Designing a minibinder for a KaiB family protein

The target is a circadian clock KaiB family protein from Longimicrobium sp.

Target sequence: MHPHAPASPPDARPEVHLRLFVAGNAPNSLAALRSLRTLQEELEAGPVRVCVEVVDVAVDPAPALRDGVVVTPTLLRAEAPGVRVLGNLSDAAAVRNALKL

Starting binder: SLLELYKNNPPFEWDFHINEDTGKIEIGGAKAFIVESSGSPWEGLLEVLERKIDEIEKNAKDDPEAKEILEKLRRSRDFVKAVIAEQ

Modelled complex:
């Protein structure tokens, strides 16, 4: 659906679904967004495609209620929802290890 | 509604950790705090909040940052309890 009209074959790698909950422009939320972009780039160089959803709870709190989130920043992997990572995500090795990335 | 209750109890930024060597709260040191739960995400979150409150009360209660952080943690704990009770 999302490949821009390149001539490349479809990307058949299995998908990883990450969801990051943030609160507007709060400093640690902005830092977590930066960390997540770096992590996404690193992961997409490997064996998976990465689908990222960013939820701003100040704009739309309904997904946070669905997922049980009252602290920001919170990162989860939809495939393993029993594990969450709180904070600015700057310890990339800890994040990858916890979410089995 | 739970949505209105949530809007009146906005999430707080998790931007601290407790330095185990000094017993001091360090603001801005929340790089990657791992939360694991085997049950409902709400019950898992309640357990984490209660443990963190207890940890601060026992190990960092005299830290100048403790009062504000405990107030936020306790508010979040009470909200999570209310959500569980509505289920």
């Amino acid at each position: 659906m999302h490949p821009h009209a390149p001539a490349s074959p479809p990307d058949a790698r299995p998908e990883v679904h990450l969801r990051l909950f943030v609160a507007g422009n709060a400093p640690n939320s902005l830092a977590a967004l930066r960390s997540l972009r770096t992590l996404q780039e690193e992961l997409e160089a490997g064996p998976v495609r990465v689908c990222v959803e960013v939820v701003d709870v100040a704009v739309d709190p309904a997904p946070a209620l669905r997922d049980g989130v009252v602290v920001t920043p919170t990162l989860l992997r939809a495939e393993a929802p029993g594990v969450r990572v709180l904070g600015n995500l700057s310890d990339a090795a800890a994040v990858r290890n916890a979410l089995k990335l | 509604s739970l949505l209105e209750l949530y809007k009146n109890n906005p999430p707080f930024e998790w931007d601290f950790h407790i330095n185990e060597d000094t017993g001091k709260i360090e603001i801005g040191g929340a790089k990657a705090f791992i939360v694991e739960s085997s049950g409902s995400p709400w019950e898992g979150l309640l357990e984490v909040l209660e443990r963190k409150i207890d940890e601060i009360e026992k190990n960092a209660k005299d830290d100048p940052e403790a009062k504000e952080i405990l107030e936020k943690l306790r508010r979040s704990r009470d909200f999570v309890k209310a959500v569980i009770a509505e289920q």

All structures and binding effects described here are inferred by computation, not measured.

1. What happens with arginine in place of the binder's Lys7 and glutamine in place of Ser76? Lys7, in the first helix, rests against target Pro61, and Ser76, in the third, grazes target Val70. Prediction: the mutant is expected to reduce affinity, so the starting design remains the current lead. Arg7 still meets Pro61, and Gln76 lies more fully against Val70. The contacts do not explain the loss.

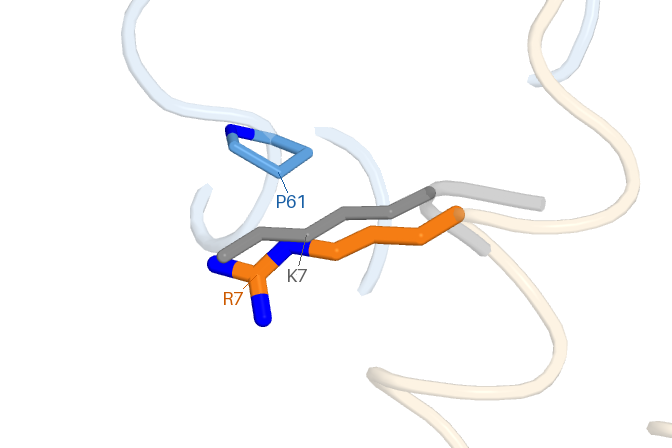
Arginine in place of binder Lys7 beside target Pro61, with the old side chain gray, the new one orange and the target blue. Here and below, any dashes link polar atoms that lie close in one sampled model; a bond that most other predictions lack is treated as absent in the text.

2. What about tyrosine in place of Lys7, with threonine in place of Lys31? Lys7 touches target Pro61, while Lys31, in a loop, forms a backbone hydrogen bond with target Leu89. Prediction: the effect is negative, and neither mutation is kept. The new residues preserve those contacts, but binder Leu3 leaves target Pro61 and binder Glu36 leaves target Val83. These indirect losses may account for the decline.

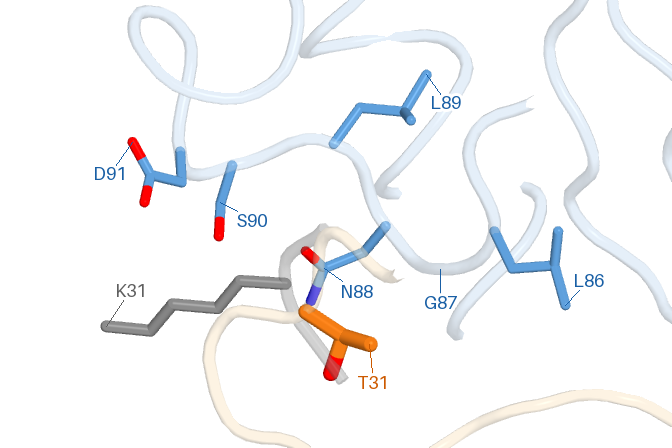
Threonine in place of binder Lys31, with target residues Leu86 through Asp91.

3. How does the binder respond to leucine in place of Phe33, phenylalanine in place of Val48 and aspartate in place of Glu68? Phe33, on a strand, meets target Leu86 through both side-chain contact and backbone hydrogen bonding. The other two, in the second and third helices, have no consistent target contact. Prediction: the combination is expected to enhance affinity and becomes the current lead. Leu33 retains the old interactions, Phe48 now reaches Leu86, and Asp68 stays off the interface. Binder Trp14 loses contact with Leu86, and Leu3 with target Pro61. The new ring may cover hydrophobic Leu86 better, though no single mutation can take the credit.

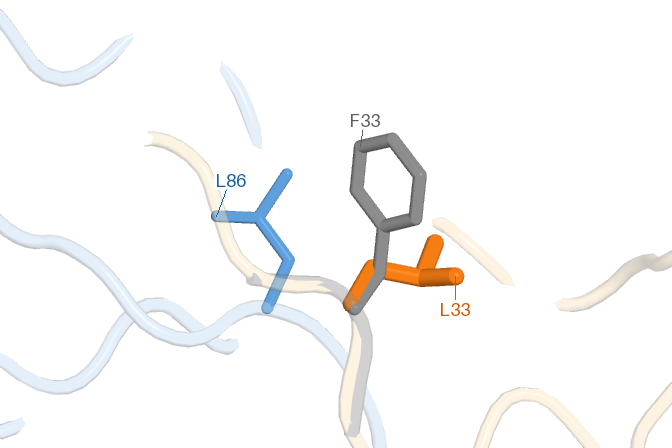
Leucine in place of binder Phe33, next to target Leu86.

4. What does methionine in place of Tyr6 do? This first-helix tyrosine lies against target Pro61, Ala64 and Leu65 and hydrogen-bonds to the backbone of target Val69. Prediction: the effect is positive, and Met6 joins the current lead. Methionine covers the same nonpolar patch without the hydrogen bond, while binder Lys7 slips off Pro61. A flexible hydrophobic chain probably fits this helical surface better than a rigid ring.

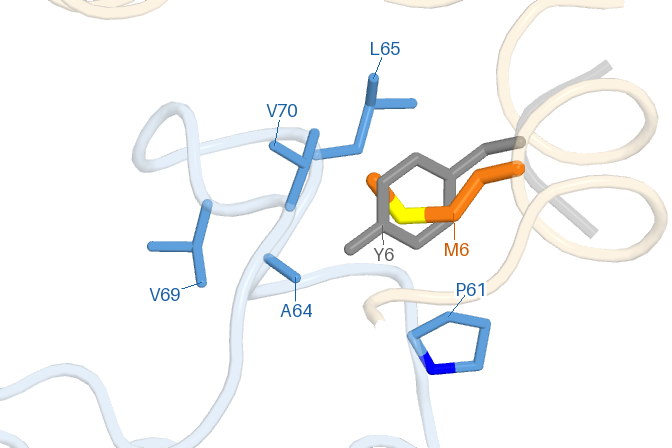
Methionine in place of binder Tyr6, with target Pro61, Ala64, Leu65, Val69 and Val70.

5. Suppose three loop positions change: lysine in place of Glu13, methionine in place of Lys31 and leucine in place of Glu36. What follows? Glu13 nestles against target Ala26, Asn28 and Ser29, hydrogen-bonding to the backbone of the last two and to the Ser29 and Thr72 side chains. Lys31 has backbone bonds to target Leu89 and Ser90, and Glu36 brushes target Gly82 and Val83. Prediction: affinity is expected to fall sharply, and the mutant is dropped. No reliable bound arrangement emerges. Glu13 is the main suspect, since lysine cannot accept hydrogen bonds as a carboxylate does, but the other mutations may contribute.

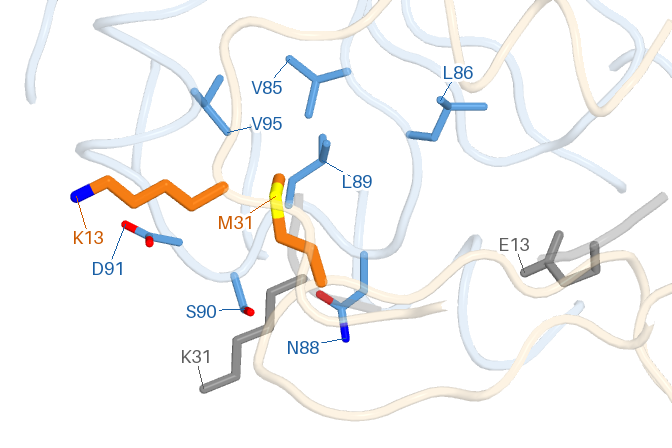
Methionine in place of binder Lys31, from the mutant that also has lysine in place of Glu13, near target Val85, Leu86, Asn88, Leu89 and Ser90.

6. What is the effect of glutamate in place of Ile34? This strand residue sits against target Val85 and Ala98. Prediction: strongly negative, so Ile34 stays. Glu34 keeps Ala98 but trades Val85 for target Val83, and binder Val35 gains contact with target Arg84. A charge is probably costly on this nonpolar surface, which a branched hydrocarbon covers well.

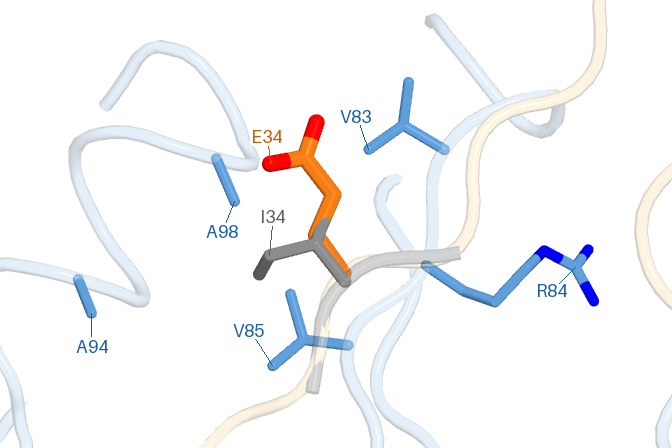
Glutamate in place of binder Ile34, with target Val83, Arg84, Val85, Ala94 and Ala98.

7. How about histidine in place of Leu3 and leucine in place of Lys31? In the current lead, first-helix Leu3 touches target Pro61 and Ala62, and Lys31 pairs its backbone with target Leu89 and Ser90. Prediction: the pair is expected to reduce affinity greatly and is discarded. His3 retains only Pro61. Leu31 exchanges the backbone bonds for contact with target Val85 and Ala94, and binder Ala30 and Leu33 lose their bonds to target Asn88 and Leu86. Leucine may pull the loop toward a hydrophobic patch at the expense of backbone pairing, although His3 could share the blame.

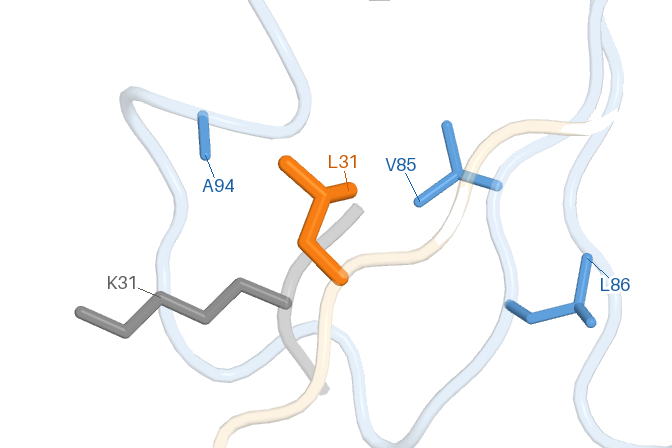
Leucine in place of binder Lys31 near target Val85, Leu86 and Ala94, with the old binder superimposed on the new pose.

8. What if tyrosine returns in place of Met6, alongside alanine in place of Glu71? Met6 covers target Pro61, Ala64 and Leu65, whereas binder Glu71, in the third helix, has no lasting target contact. Prediction: the effect is negative, and the current lead stands. Tyr6 recovers the hydrogen bond to target Val69 but misses Ala64, and binder Glu13 fits less closely against target Ser29. Ala71 remains off the interface. As in mutant 4, nonpolar fit seems to matter more here than the hydrogen bond.

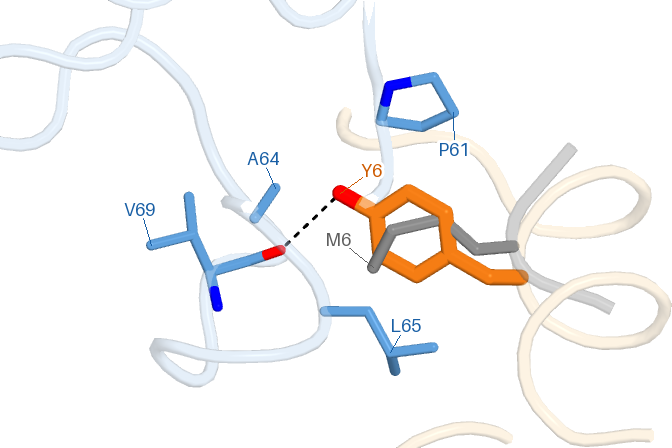
Tyrosine in place of binder Met6, with target Pro61, Ala64, Leu65 and Val69.

9. What comes of asparagine in place of Asp15 and glycine in place of Ser37? Both are loop residues: Asp15 skims target Asn28, and Ser37 makes a backbone hydrogen bond with target Gly82. Prediction: this mutant is expected to enhance affinity, and both mutations enter the current lead. Asn15 still skims Asn28, Gly37 keeps only a faint contact with Gly82, and binder Glu13 sits less snugly against target Ser29. The contacts offer no explanation; removing a charge or freeing the loop might help.

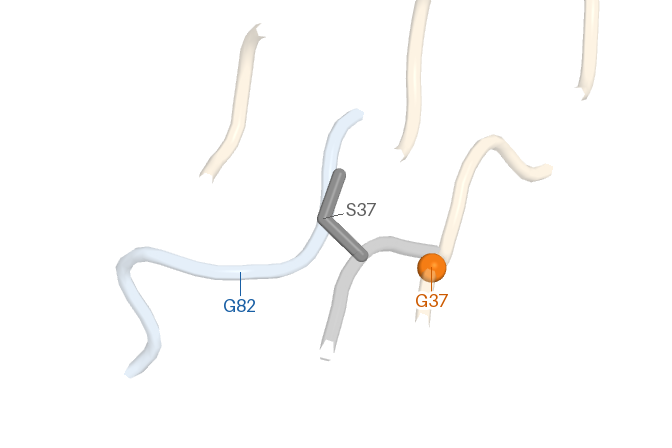
Glycine in place of binder Ser37, beside target Gly82.

10. What happens with serine in place of Leu2, phenylalanine in place of Leu3 and methionine in place of Phe12? Both first-helix leucines touch target Leu65, and Leu3 also meets Ala62. Phe12, in a loop, leans on target Val71 and has backbone bonds to Val70 and Thr72. Prediction: a negative effect, so none is adopted. Ser2 still touches Leu65, but Phe3 leaves it for target Pro61, keeping Ala62. Met12 holds the backbone bonds and loses Val71. Binder Phe79 also parts from Leu65, and Pro41 from target Arg84. Thinner hydrophobic coverage is a plausible cause.

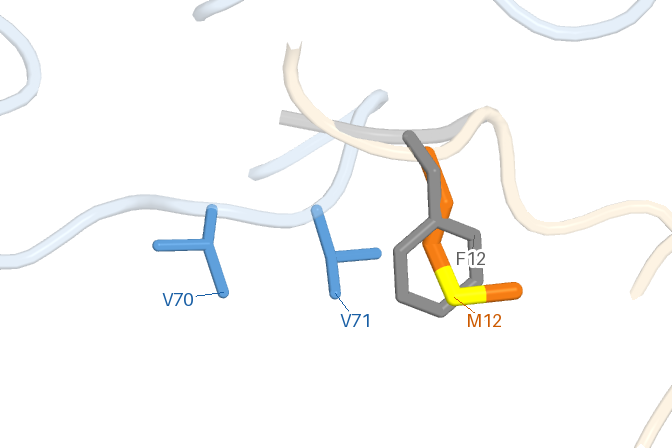
Methionine in place of binder Phe12, with target Val70 and Val71.

11. How does glutamate in place of Ile34 fare in the updated current lead? The isoleucine still lies against target Val85 and Ala98. Prediction: a large reduction in affinity is again expected, and Ile34 is retained. Glu34 now touches only target Val83. Binder Ala30 and Lys31 lose their backbone bonds to target Asn88, Leu89 and Ser90, with Lys31 bonding to Leu86 instead. This suggests that Ile34 also helps align the neighboring loop.

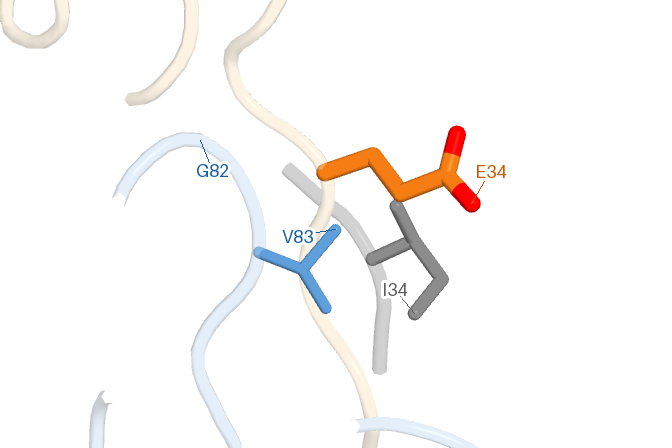
Glutamate in place of binder Ile34 near target Gly82 and Val83, with the old binder overlaid on the new pose.

12. What about phenylalanine in place of Leu3, this time with serine in place of Gly29? Leu3 contacts target Ala62 and Leu65, and the binder's loop residue Gly29 lightly touches target Asn28 and Asn88. Prediction: the effect is strongly negative, and the current lead is unchanged. Ser29 makes the same light contacts as glycine. As in mutant 10, Phe3 shifts from Leu65 to target Pro61, binder Phe79 loses Leu65, and Pro41 loses target Arg84. The repeated pattern implicates the ring, though serine may also strain a loop suited to glycine.

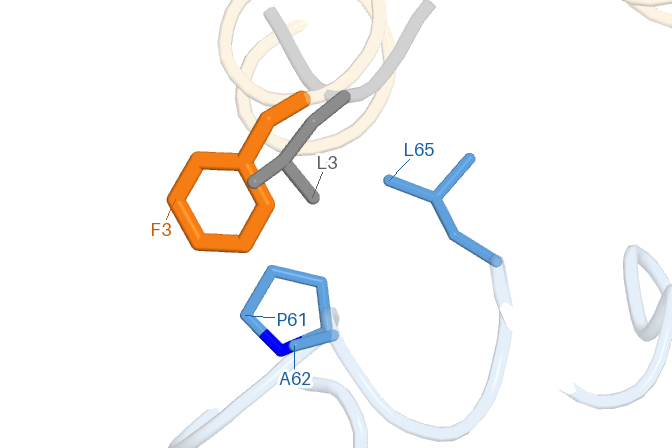
Phenylalanine in place of binder Leu3, with target Pro61, Ala62 and Leu65.

13. What follows from phenylalanine in place of Glu13 and lysine in place of Ala30? Glu13 touches target Ala26 and hydrogen-bonds with Asn28, Ser29 and Thr72, while Ala30, in a loop, pairs its backbone with target Asn88. Prediction: the mutant is expected to reduce affinity severely and is set aside. Its position on the target is too uncertain to assign contacts. A phenyl ring cannot replace the carboxylate's hydrogen bonds, a likely cause, though Lys30 is not tested alone.

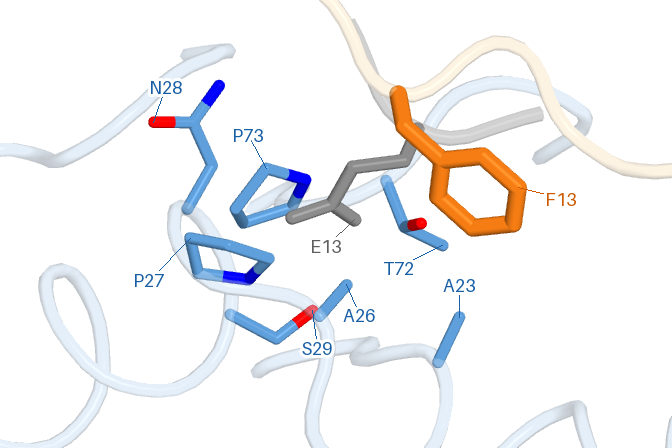
Phenylalanine in place of binder Glu13, with target Ala26, Asn28, Ser29 and Thr72 among the surrounding residues.

14. How does the binder take aspartate in place of Asn15, leucine in place of Ala30 and phenylalanine in place of Ile34? On the target, Asn15 brushes Asn28, Ala30 bonds to the Asn88 backbone, and Ile34 covers Val85 and Ala98. Prediction: the effect is large and negative, so all three are rejected. Asp15 still brushes Asn28, and Leu30 keeps its bond and adds contact with target Gly87. Phe34 loses Val85, as glutamate did, while binder Lys31 loses its bond to target Ser90 and Leu3 leaves target Leu65. Position 34 may need the right shape as well as hydrophobicity, but the mutations cannot be separated.

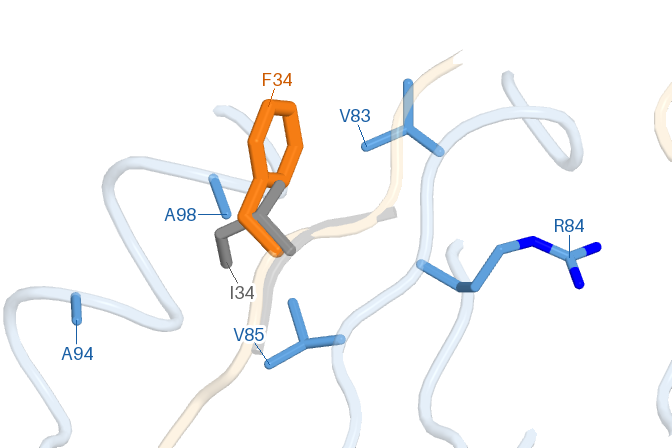
Phenylalanine in place of binder Ile34, with target Val83, Arg84, Val85, Ala94 and Ala98.

15. What does alanine in place of Leu3 do by itself? The leucine rests on target Ala62 and Leu65. Prediction: affinity is expected to drop steeply, and Leu3 stays. Ala3 only just reaches Leu65, and binder Phe79 loses that residue too. Leucine apparently completes a hydrophobic cluster: alanine is too short, and the rings tried earlier may have the wrong shape.

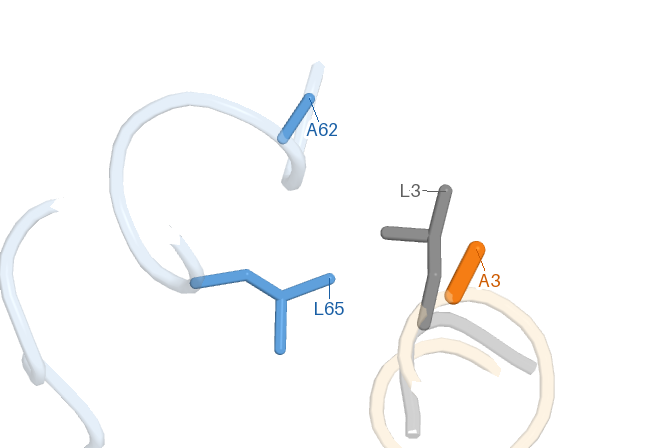
Alanine in place of binder Leu3, with target Ala62 and Leu65.

16. What results from lysine in place of Glu13, arginine in place of Leu33 and tryptophan in place of Phe48? Glu13 hydrogen-bonds with target Asn28, Ser29 and Thr72. Leu33 pairs its backbone with target Leu86, against which Phe48 rests. Prediction: the effect is strongly negative, and the mutant is not kept. No dependable complex is modelled, as with every mutant lacking Glu13. Added charge and bulk near Leu86 could compound that loss.

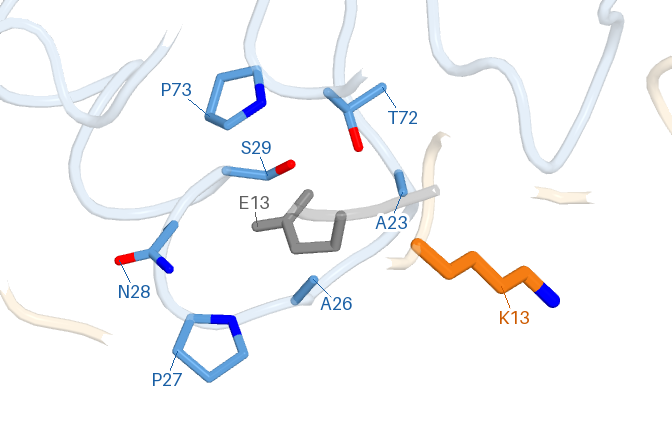
Lysine in place of binder Glu13 near target Ala26, Asn28, Ser29 and Thr72, with the mutant overlaid on the earlier design's pose.

The best design is mutant 9, which differs from the start by Met6, Asn15, Leu33, Gly37, Phe48 and Asp68. Its interface is modelled with confidence, and its predicted binding is far better than the starting binder's.

Final binder: SLLELMKNNPPFEWNFHINEDTGKIEIGGAKALIVEGSGSPWEGLLEFLERKIDEIEKNAKDDPEAKDILEKLRRSRDFVKAVIAEQ

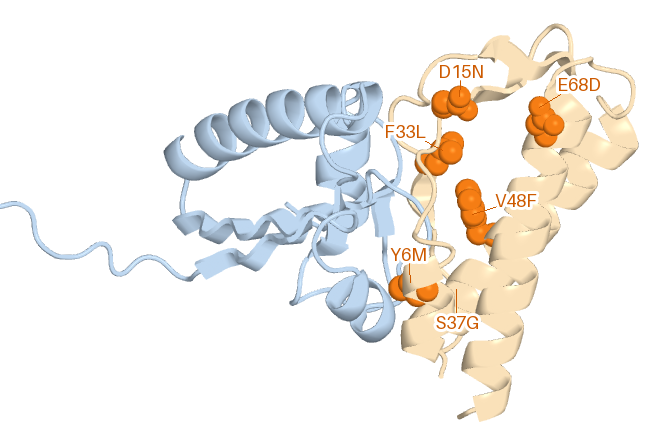
The whole final complex, with the target pale blue, the binder pale orange and the side chains that differ from the start as orange spheres.

So what does this target want? The predictions favor well-fitted aliphatic side chains on its nonpolar patches: binder Leu3 and Met6 on the helix running from target Pro61 to Leu65, and Ile34 on target Val85 and Ala98. These positions have the support of single mutations. Glutamate also looks important at binder position 13, accepting hydrogen bonds from target Asn28, Ser29 and Thr72, although it is only ever replaced alongside other residues.

The favored design also covers target Leu86 with binder Val35 and Phe48, and target Val70 with Pro11, Trp42, Leu45, Phe79 and Val80. Backbone hydrogen bonds hold binder Phe12 and Trp14 to the target's Val70–Thr72 loop, and Ala30, Lys31, Leu33 and Val35 to the stretch from target Arg84 to Ser90.

The predictions argue against a negative charge at binder position 34, a small side chain at 3 and tyrosine at 6. More tentatively, they disfavor rings at 3 or 34, replacing Glu13, and new hydrophobic contacts that come at the cost of backbone pairing.